# Mutations in a minibinder against glycine cleavage system H protein

Target, the H protein of Corynebacterium aurimucosum: MANLPSDFSYSEDHEWINATADSVVGSTVRIGITSVATDRLGEVVFAELPAVGDTVEHGETCGEVESTKSVSDLYSPVTGTVTAVNEGVHDDYAVINNDPFGEGWLFEVEVTEAGELMTADEYASANGVD

Starting binder, 88 residues: ESIYFFEYKNGSELDVIADDGLISVDVNPVINGKTYKELVLLYYDPDKDGQRFFEPLTFYDKDGNILQKYLLYVRYKDDKVVASLNKQ

Computed backbone of the complex, before any changes:
Amino acid sequence: MANLPSDFSYSEDHEWINATADSVVGSTVRIGITSVATDRLGEVVFAELPAVGDTVEHGETCGEVESTKSVSDLYSPVTGTVTAVNEGVHDDYAVINNDPFGEGWLFEVEVTEAGELMTADEYASANGVD
Amino acid sequence: ESIYFFEYKNGSELDVIADDGLISVDVNPVINGKTYKELVLLYYDPDKDGQRFFEPLTFYDKDGNILQKYLLYVRYKDDKVVASLNKQ
Repeated sequence: MANLPSDFSYSEDHEWINATADSVVGSTVRIGITSVATDRLGEVVFAELPAVGDTVEHGETCGEVESTKSVSDLYSPVTGTVTAVNEGVHDDYAVINNDPFGEGWLFEVEVTEAGELMTADEYASANGVD
Repeated sequence: ESIYFFEYKNGSELDVIADDGLISVDVNPVINGKTYKELVLLYYDPDKDGQRFFEPLTFYDKDGNILQKYLLYVRYKDDKVVASLNKQ
């Protein structure tokens, strides 16, 4: 196992949600990128996050994560309204690399619709990290 | 000629301005309660979008011991400039 929280949901775009797929709609959830994404990106040096009050739509870009190696679009795995942004990320972008599922969270959404979500086991199999 | 300013993250430790082919970055970290100062100048092409710069910086105490190393990241994109100061 690639240290994927078993009670999270995952997207093809390497985002996680701190809820199971059947509990996401109607909840407020935290979102970040997975350790698979951060391993591929390398050292994160900058991120553009959505703002509180923004509407995000699943499968559409809502920001960027930039590393020493590459620039990657940030997608939302859900549709809804952004209710919080992790301001601590801007104090130390390395937290995204060092604790992607905890302190490296990026934003919170009050969810009205979910995209295509995988369990941890499904995500691990799809990315060859099982 | 216009000055394009865009606030960077990490609060008051950075000020970045791009104007007419020159990016200037005032780097003012607070280390152990003291403010330090460094000026970084970078040349960019205003007609090329998506230019990224990586500048290693090292700050020293009065005795020449390393206090902190950083990687300064600067990006020019969409007529904006952003920067971040990343501890190493």

The target site combined a hydrophobic patch (Val45, Phe46) with acidic residues (Glu43, Glu48, Glu64, Glu66). Around these lay Ser67 through Val71 and the helical His90, Asp91 and Tyr93. The binder faced them mainly with strands 5 to 7.

All structures and outcomes here were computed from models of the interface, not measured. Each mutant was compared with the parent sequence, the best binder up to that point.

## Tryptophan in place of Phe54, serine in place of Tyr73

Binder Phe54, on strand 5, had touched target Thr68. Tyr73, on strand 6, had rested against target Val45, Phe46 and Glu66, hydrogen bonding to the glutamate. The pair of mutations was computed to be strongly unfavorable, and no reliable pose emerged. Serine probably could not span the tyrosine's contacts, although the tryptophan may also have contributed.

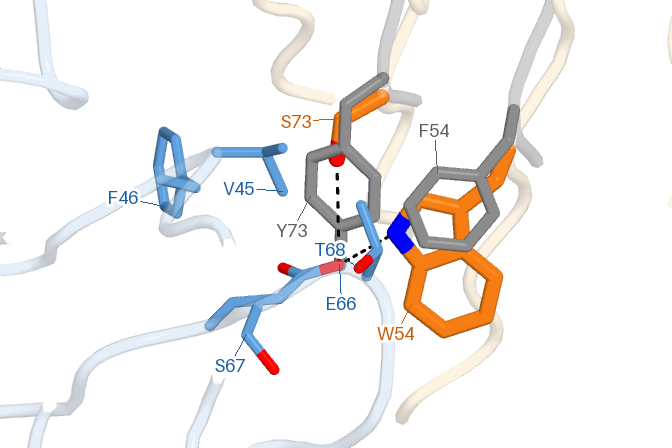
Tryptophan in place of Phe54 and serine in place of Tyr73, old side chains gray and new orange, with target Val45, Phe46, Glu66, Ser67 and Thr68 blue. In every panel, a dashed line is a polar contact in that particular model; the description keeps to bonds found in a majority of the models.

## Tyrosine in place of Gly50, lysine in place of Tyr60

Neither of these strand 5 residues had made steady contact with the target. This mutant was computed to be favorable and became the parent sequence. Tyr50 hydrogen bonded to target Glu66 and leaned on target Val71, while Lys60 stayed out of contact. A ring bearing a hydroxyl plausibly suited this mixed surface, but neither mutation was tested alone.

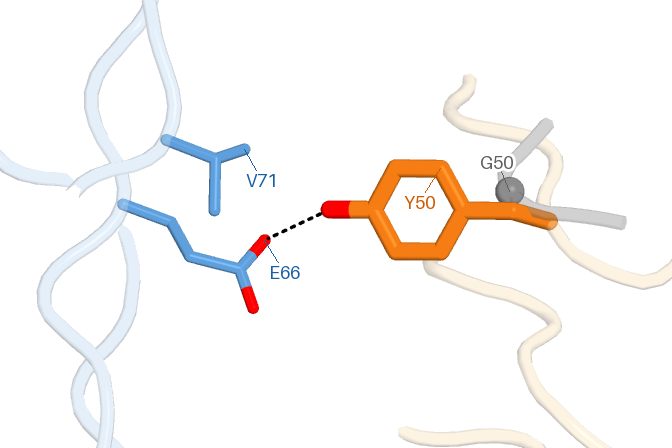
Tyrosine in place of Gly50, with target Glu66 and Val71.

## Arginine in place of Ile3, lysine in place of Glu7, glycine in place of Asp79

Binder Ile3 and Glu7, on strand 1, and Asp79, in a loop, had no lasting target contacts. The computed effect was favorable, and all three mutations were kept. The new residues also stayed out of contact, but binder Lys9 gained packing and a backbone hydrogen bond with target Asp91. The added net positive charge may have complemented the acidic target.

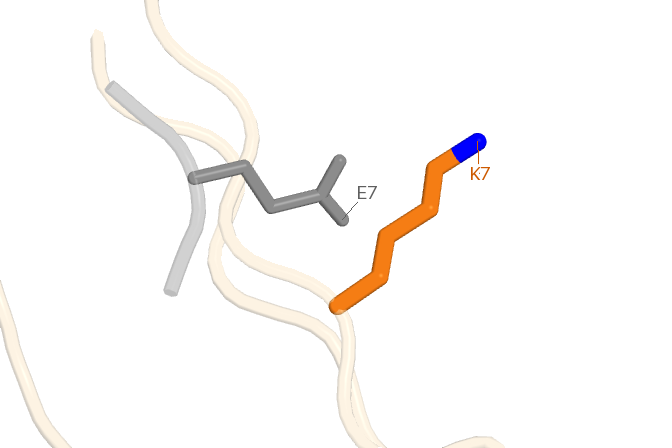
Lysine in place of Glu7, with the earlier binder overlaid on the new pose.

## Asparagine in place of Lys9, lysine in place of Tyr73, asparagine in place of Gln88

Binder loop residues Lys9 and Gln88 had hydrogen bonded to target Asp91 and Glu43, respectively, while Tyr73 covered the hydrophobic patch. Together the mutations were computed to be highly unfavorable, leaving the binder's placement uncertain. Lysine's charge was perhaps no substitute for the ring at position 73, though the blame could not be divided.

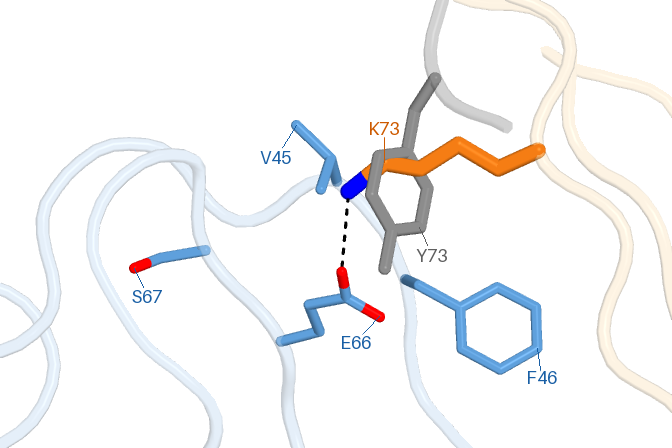
Lysine in place of Tyr73, with target Val45, Phe46, Glu66 and Ser67.

## Lysine in place of Val30, proline in place of Ser84

Binder Val30 lay in a loop outside the interface. Ser84, on strand 7, had hydrogen bonded to the backbone of target Val45 and touched target Tyr93. The result was computed to be very unfavorable. Neither new residue engaged the target, and the pose shifted, separating binder Lys9 from target Asp91 and binder Arg52 from target Val71. Proline, which cannot donate a hydrogen bond and distorts strands, was the likelier cause.

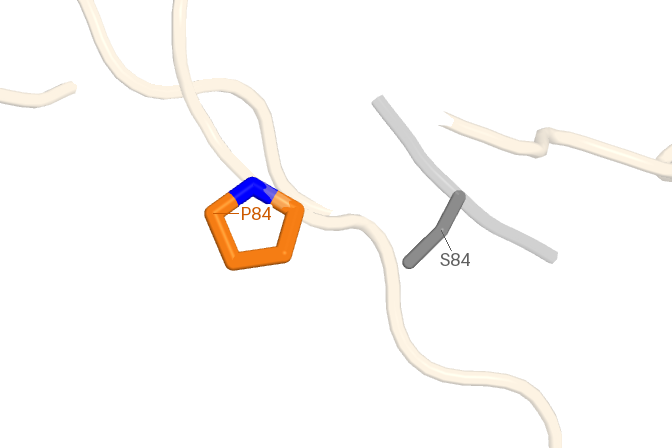
Proline in place of Ser84, with the earlier binder overlaid on the new pose.

## Aspartate in place of Arg52, glycine in place of Tyr73, tyrosine in place of Gln88

Binder Arg52, on strand 5, had hydrogen bonded to the target's Ser67 backbone and touched its Val71. Tyr73 had covered the hydrophobic patch, and Gln88 had reached target Glu43. This combination was computed to be strongly unfavorable and gave no dependable pose. Removing the ring and bringing a carboxylate toward an acidic surface could both have hurt.

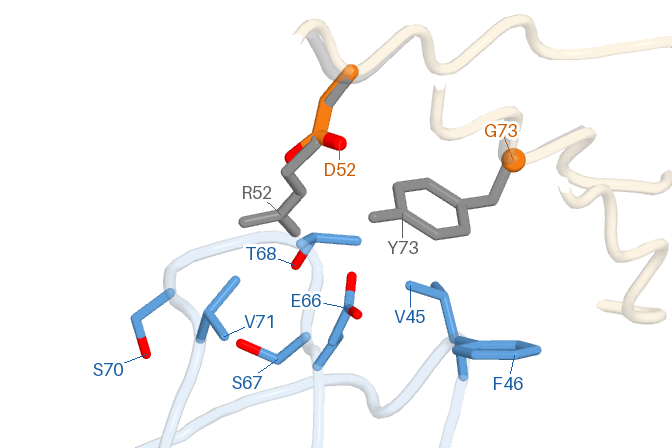
Aspartate in place of Arg52 and glycine in place of Tyr73, overlaid on the parent pose near target Val45, Phe46, Glu66, Ser67 and Val71.

## Valine in place of Ser84

The binder's serine had hydrogen bonded to the target's Val45 backbone. Valine was computed to be unfavorable. It packed against target Phe46 and Tyr93, while binder Asn86 took up a bond to the Val45 backbone and binder Tyr50 touched target Val71. Binder Lys9 lost its hold on target Asp91. The extra packing apparently did not repay the lost hydroxyl and loop contacts.

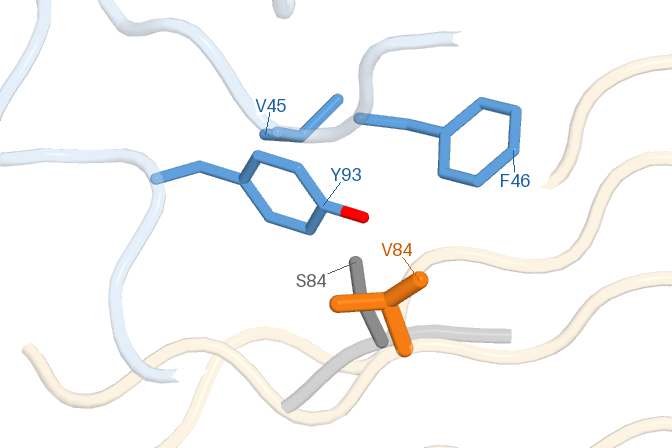
Valine in place of Ser84, with target Val45, Phe46 and Tyr93.

## Aspartate in place of Tyr73

The binder's tyrosine had spanned target Val45, Phe46 and Glu66. On its own, this mutation was computed to be highly unfavorable, and the complex could not be modelled with confidence. Aspartate probably left the hydrophobic patch uncovered and repelled the glutamate. Every replacement of this ring had ended without a reliable pose.

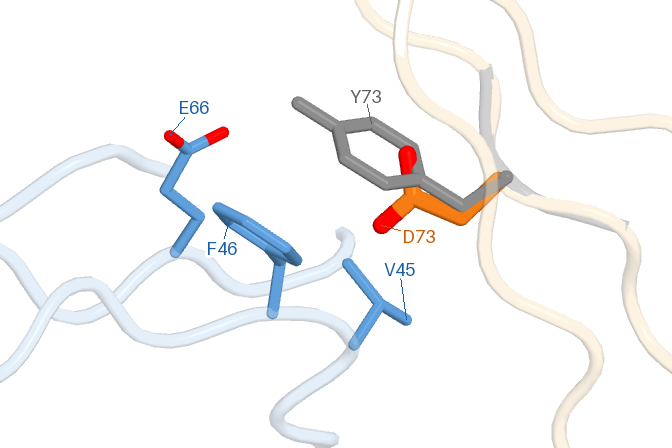
Aspartate in place of Tyr73, overlaid on the parent pose with target Val45, Phe46 and Glu66.

## Tryptophan in place of Ser84

The binder's small serine had sat against the target's Val45 backbone and Tyr93. Tryptophan was computed to be unfavorable by a wide margin. It reached target Phe46, His90 and Tyr93, and binder Tyr50 and Asn86 gained the same contacts as in the valine mutant. Target Asp91, however, lost its packing with binder Tyr8 and its hydrogen bond with binder Lys9. The bulky ring may have pushed that segment away.

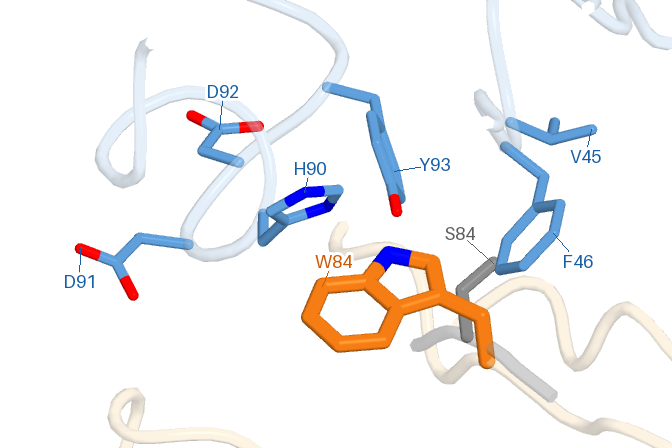
Tryptophan in place of Ser84, with target Val45, Phe46 and His90 through Tyr93.

## Arginine in place of Phe54

In the parent sequence, Phe54 lay against target Val45 and Thr68. The computed outcome was unfavorable. Arg54 still touched target Thr68 and hydrogen bonded to the target backbone at Ser67 and Thr68, while binder Phe6 met target His90. Binder Arg52 lost its own bond to Ser67, so the new arginine seemed to displace a neighbor while giving up hydrophobic contact.

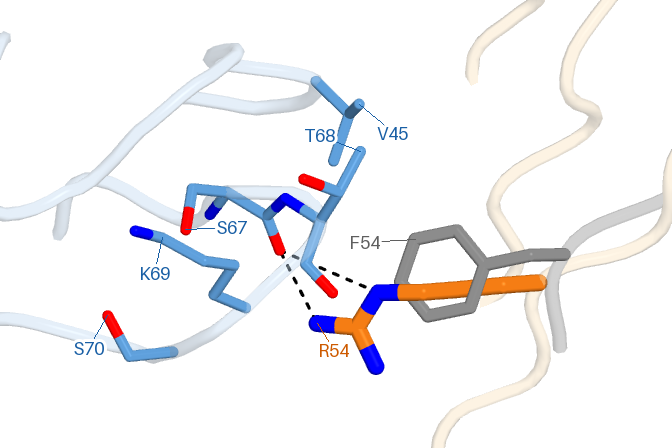
Arginine in place of Phe54, with target Val45 and Ser67 through Ser70.

## Asparagine in place of Tyr8

Binder Tyr8, on strand 1, had rested against target Asp91. Asparagine there was computed to be unfavorable. It touched the same residue, so the contacts did not explain the difference.

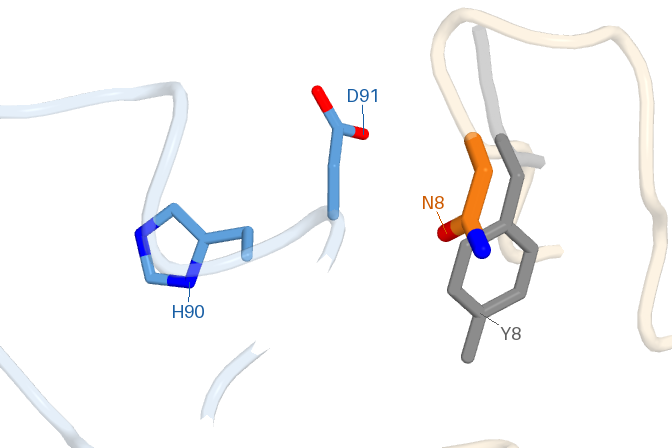
Asparagine in place of Tyr8, with target His90 and Asp91.

## Alanine in place of both Ser84 and Lys87

On strand 7, Ser84 had bonded to the target's Val45 backbone, whereas Lys87 only grazed target Glu43. The double mutant was computed to be very unfavorable, with no trustworthy pose. Loss of the serine hydroxyl was a plausible cause, though a positive charge disappeared too.

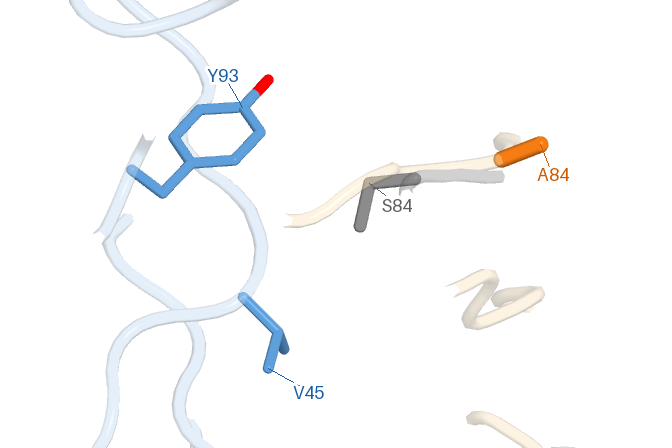
Alanine in place of Ser84, overlaid on the parent pose with target Val45 and Tyr93.

## Proline in place of Lys9, valine in place of Ala18, asparagine in place of Ser84

Binder Lys9 had engaged target Asp91, Ser84 had met target Val45 and Tyr93, and Ala18, on strand 2, had no steady partner. These mutations were computed to be unfavorable. Asn84 preserved the serine's contacts, and Val18 made none. Pro9 touched target Asp91 without the backbone hydrogen bond, a loss that may explain the result, although no mutation was isolated.

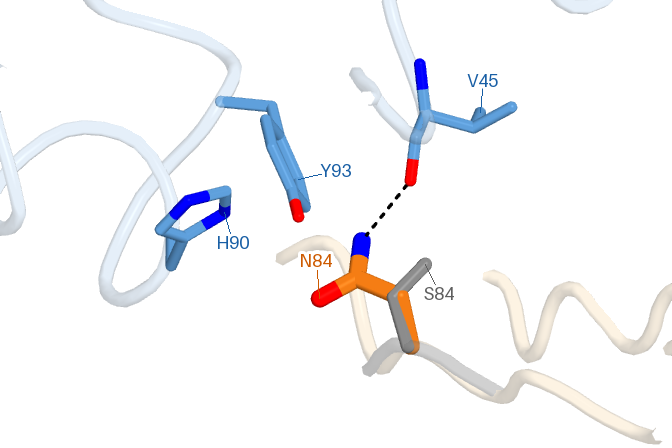
Asparagine in place of Ser84, with target Val45, His90 and Tyr93.

## Histidine in place of Leu41

Binder Leu41, on strand 4, had no persistent target contact. Histidine was computed to be favorable and joined the parent sequence. It made no contact either, but binder Phe6 now packed against target His90. The benefit was presumably indirect, and its mechanism remained unclear.

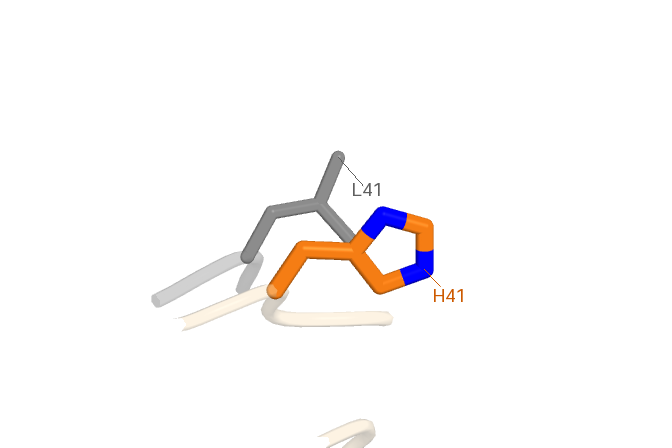
Histidine in place of Leu41, with no target residue near enough to draw.

## Tyrosine in place of Lys87

The binder's lysine had just brushed target Glu43. The mutation was computed to be about neutral and was not kept. Tyr87 skimmed target Glu43 and Asp92, and binder Phe54 lost contact with target Val45. Such a peripheral side chain probably contributed little.

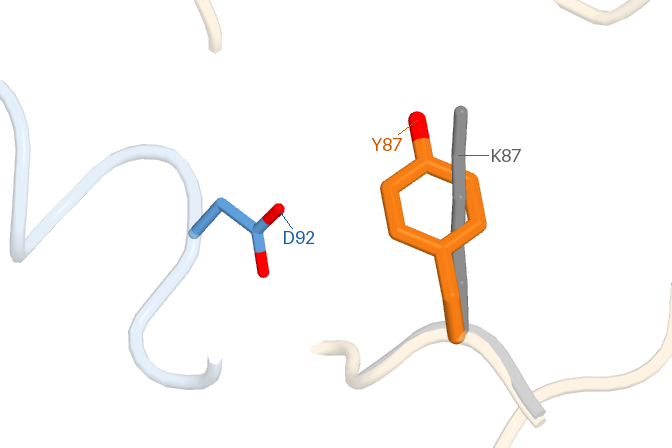
Tyrosine in place of Lys87, with target Asp92.

## Isoleucine in place of Leu14, serine in place of Asp15, isoleucine in place of Lys48

Binder Leu14 and Asp15, on strand 2, and Lys48, in a loop, lay outside the interface. Little change was computed, and the parent sequence stood. The replacements likewise formed no steady target contacts.

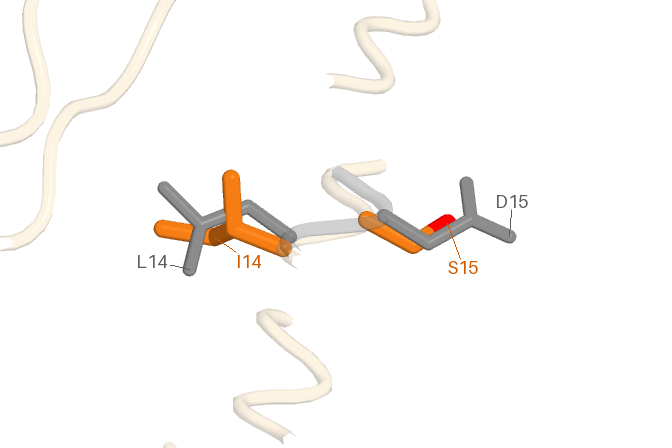
Isoleucine in place of Leu14 and serine in place of Asp15, with no target residue near enough to draw.

## Isoleucine in place of Lys9

The binder's loop lysine had packed against target Asp91 and made a backbone hydrogen bond to it. Isoleucine was computed to be strongly unfavorable. It only grazed target His90 and Asp91, and binder Phe6, Tyr8 and Phe54 lost contact with target His90, Asp91 and Val45, respectively. Branching close to the backbone may have reshaped the loop and loosened these contacts.

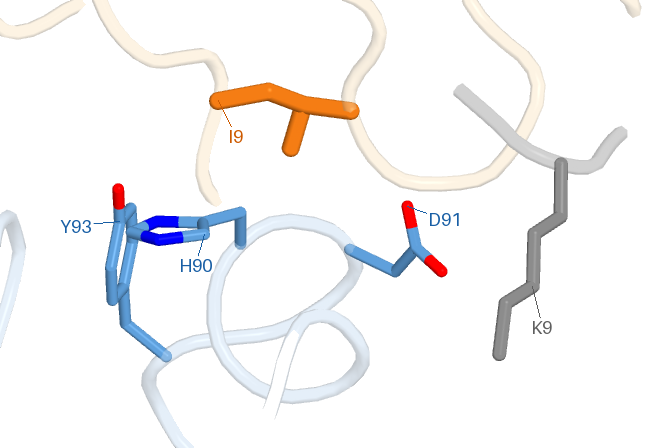
Isoleucine in place of Lys9 near target His90, Asp91 and Tyr93, with the earlier binder overlaid on the new pose.

## The final sequence and what the predictions favored

The best design carried arginine in place of Ile3, lysine in place of Glu7, histidine in place of Leu41, tyrosine in place of Gly50, lysine in place of Tyr60 and glycine in place of Asp79. It was computed to be far more favorable than the start, with a confidently predicted interface.

Final binder: ESRYFFKYKNGSELDVIADDGLISVDVNPVINGKTYKELVHLYYDPDKDYQRFFEPLTFKDKDGNILQKYLLYVRYKDGKVVASLNKQ

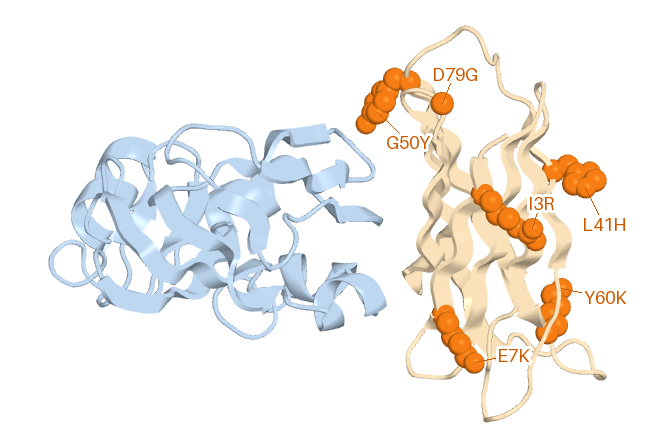
The final complex, target pale blue and binder pale orange, with mutated side chains as orange spheres.

The predictions favored aromatic rings over the target's hydrophobic patch: binder Tyr73, whose hydroxyl could also reach target Glu66, and Phe54. Binder Tyr50 added a hydrogen bond to the same glutamate. Position 84 did best with a small hydrogen bond donor, serine, facing the target's Val45 backbone. Binder Phe6, Tyr8 and Lys9 met the target's helical edge at His90 and Asp91.

Positive side chains appeared to suit the acidic surface, with binder Arg52, Arg75 and Lys77 forming salt bridges among target Glu48, Glu64 and Glu66. Binder Val82, Asn86 and Gln88 completed the interface, although none of these six positions was tested alone.

The predictions argued against removing the ring at position 73, putting proline or hydrophobic residues at 84, or using isoleucine at 9, asparagine at 8 or arginine at 54. New contacts were not favored when they came at the cost of established backbone hydrogen bonds.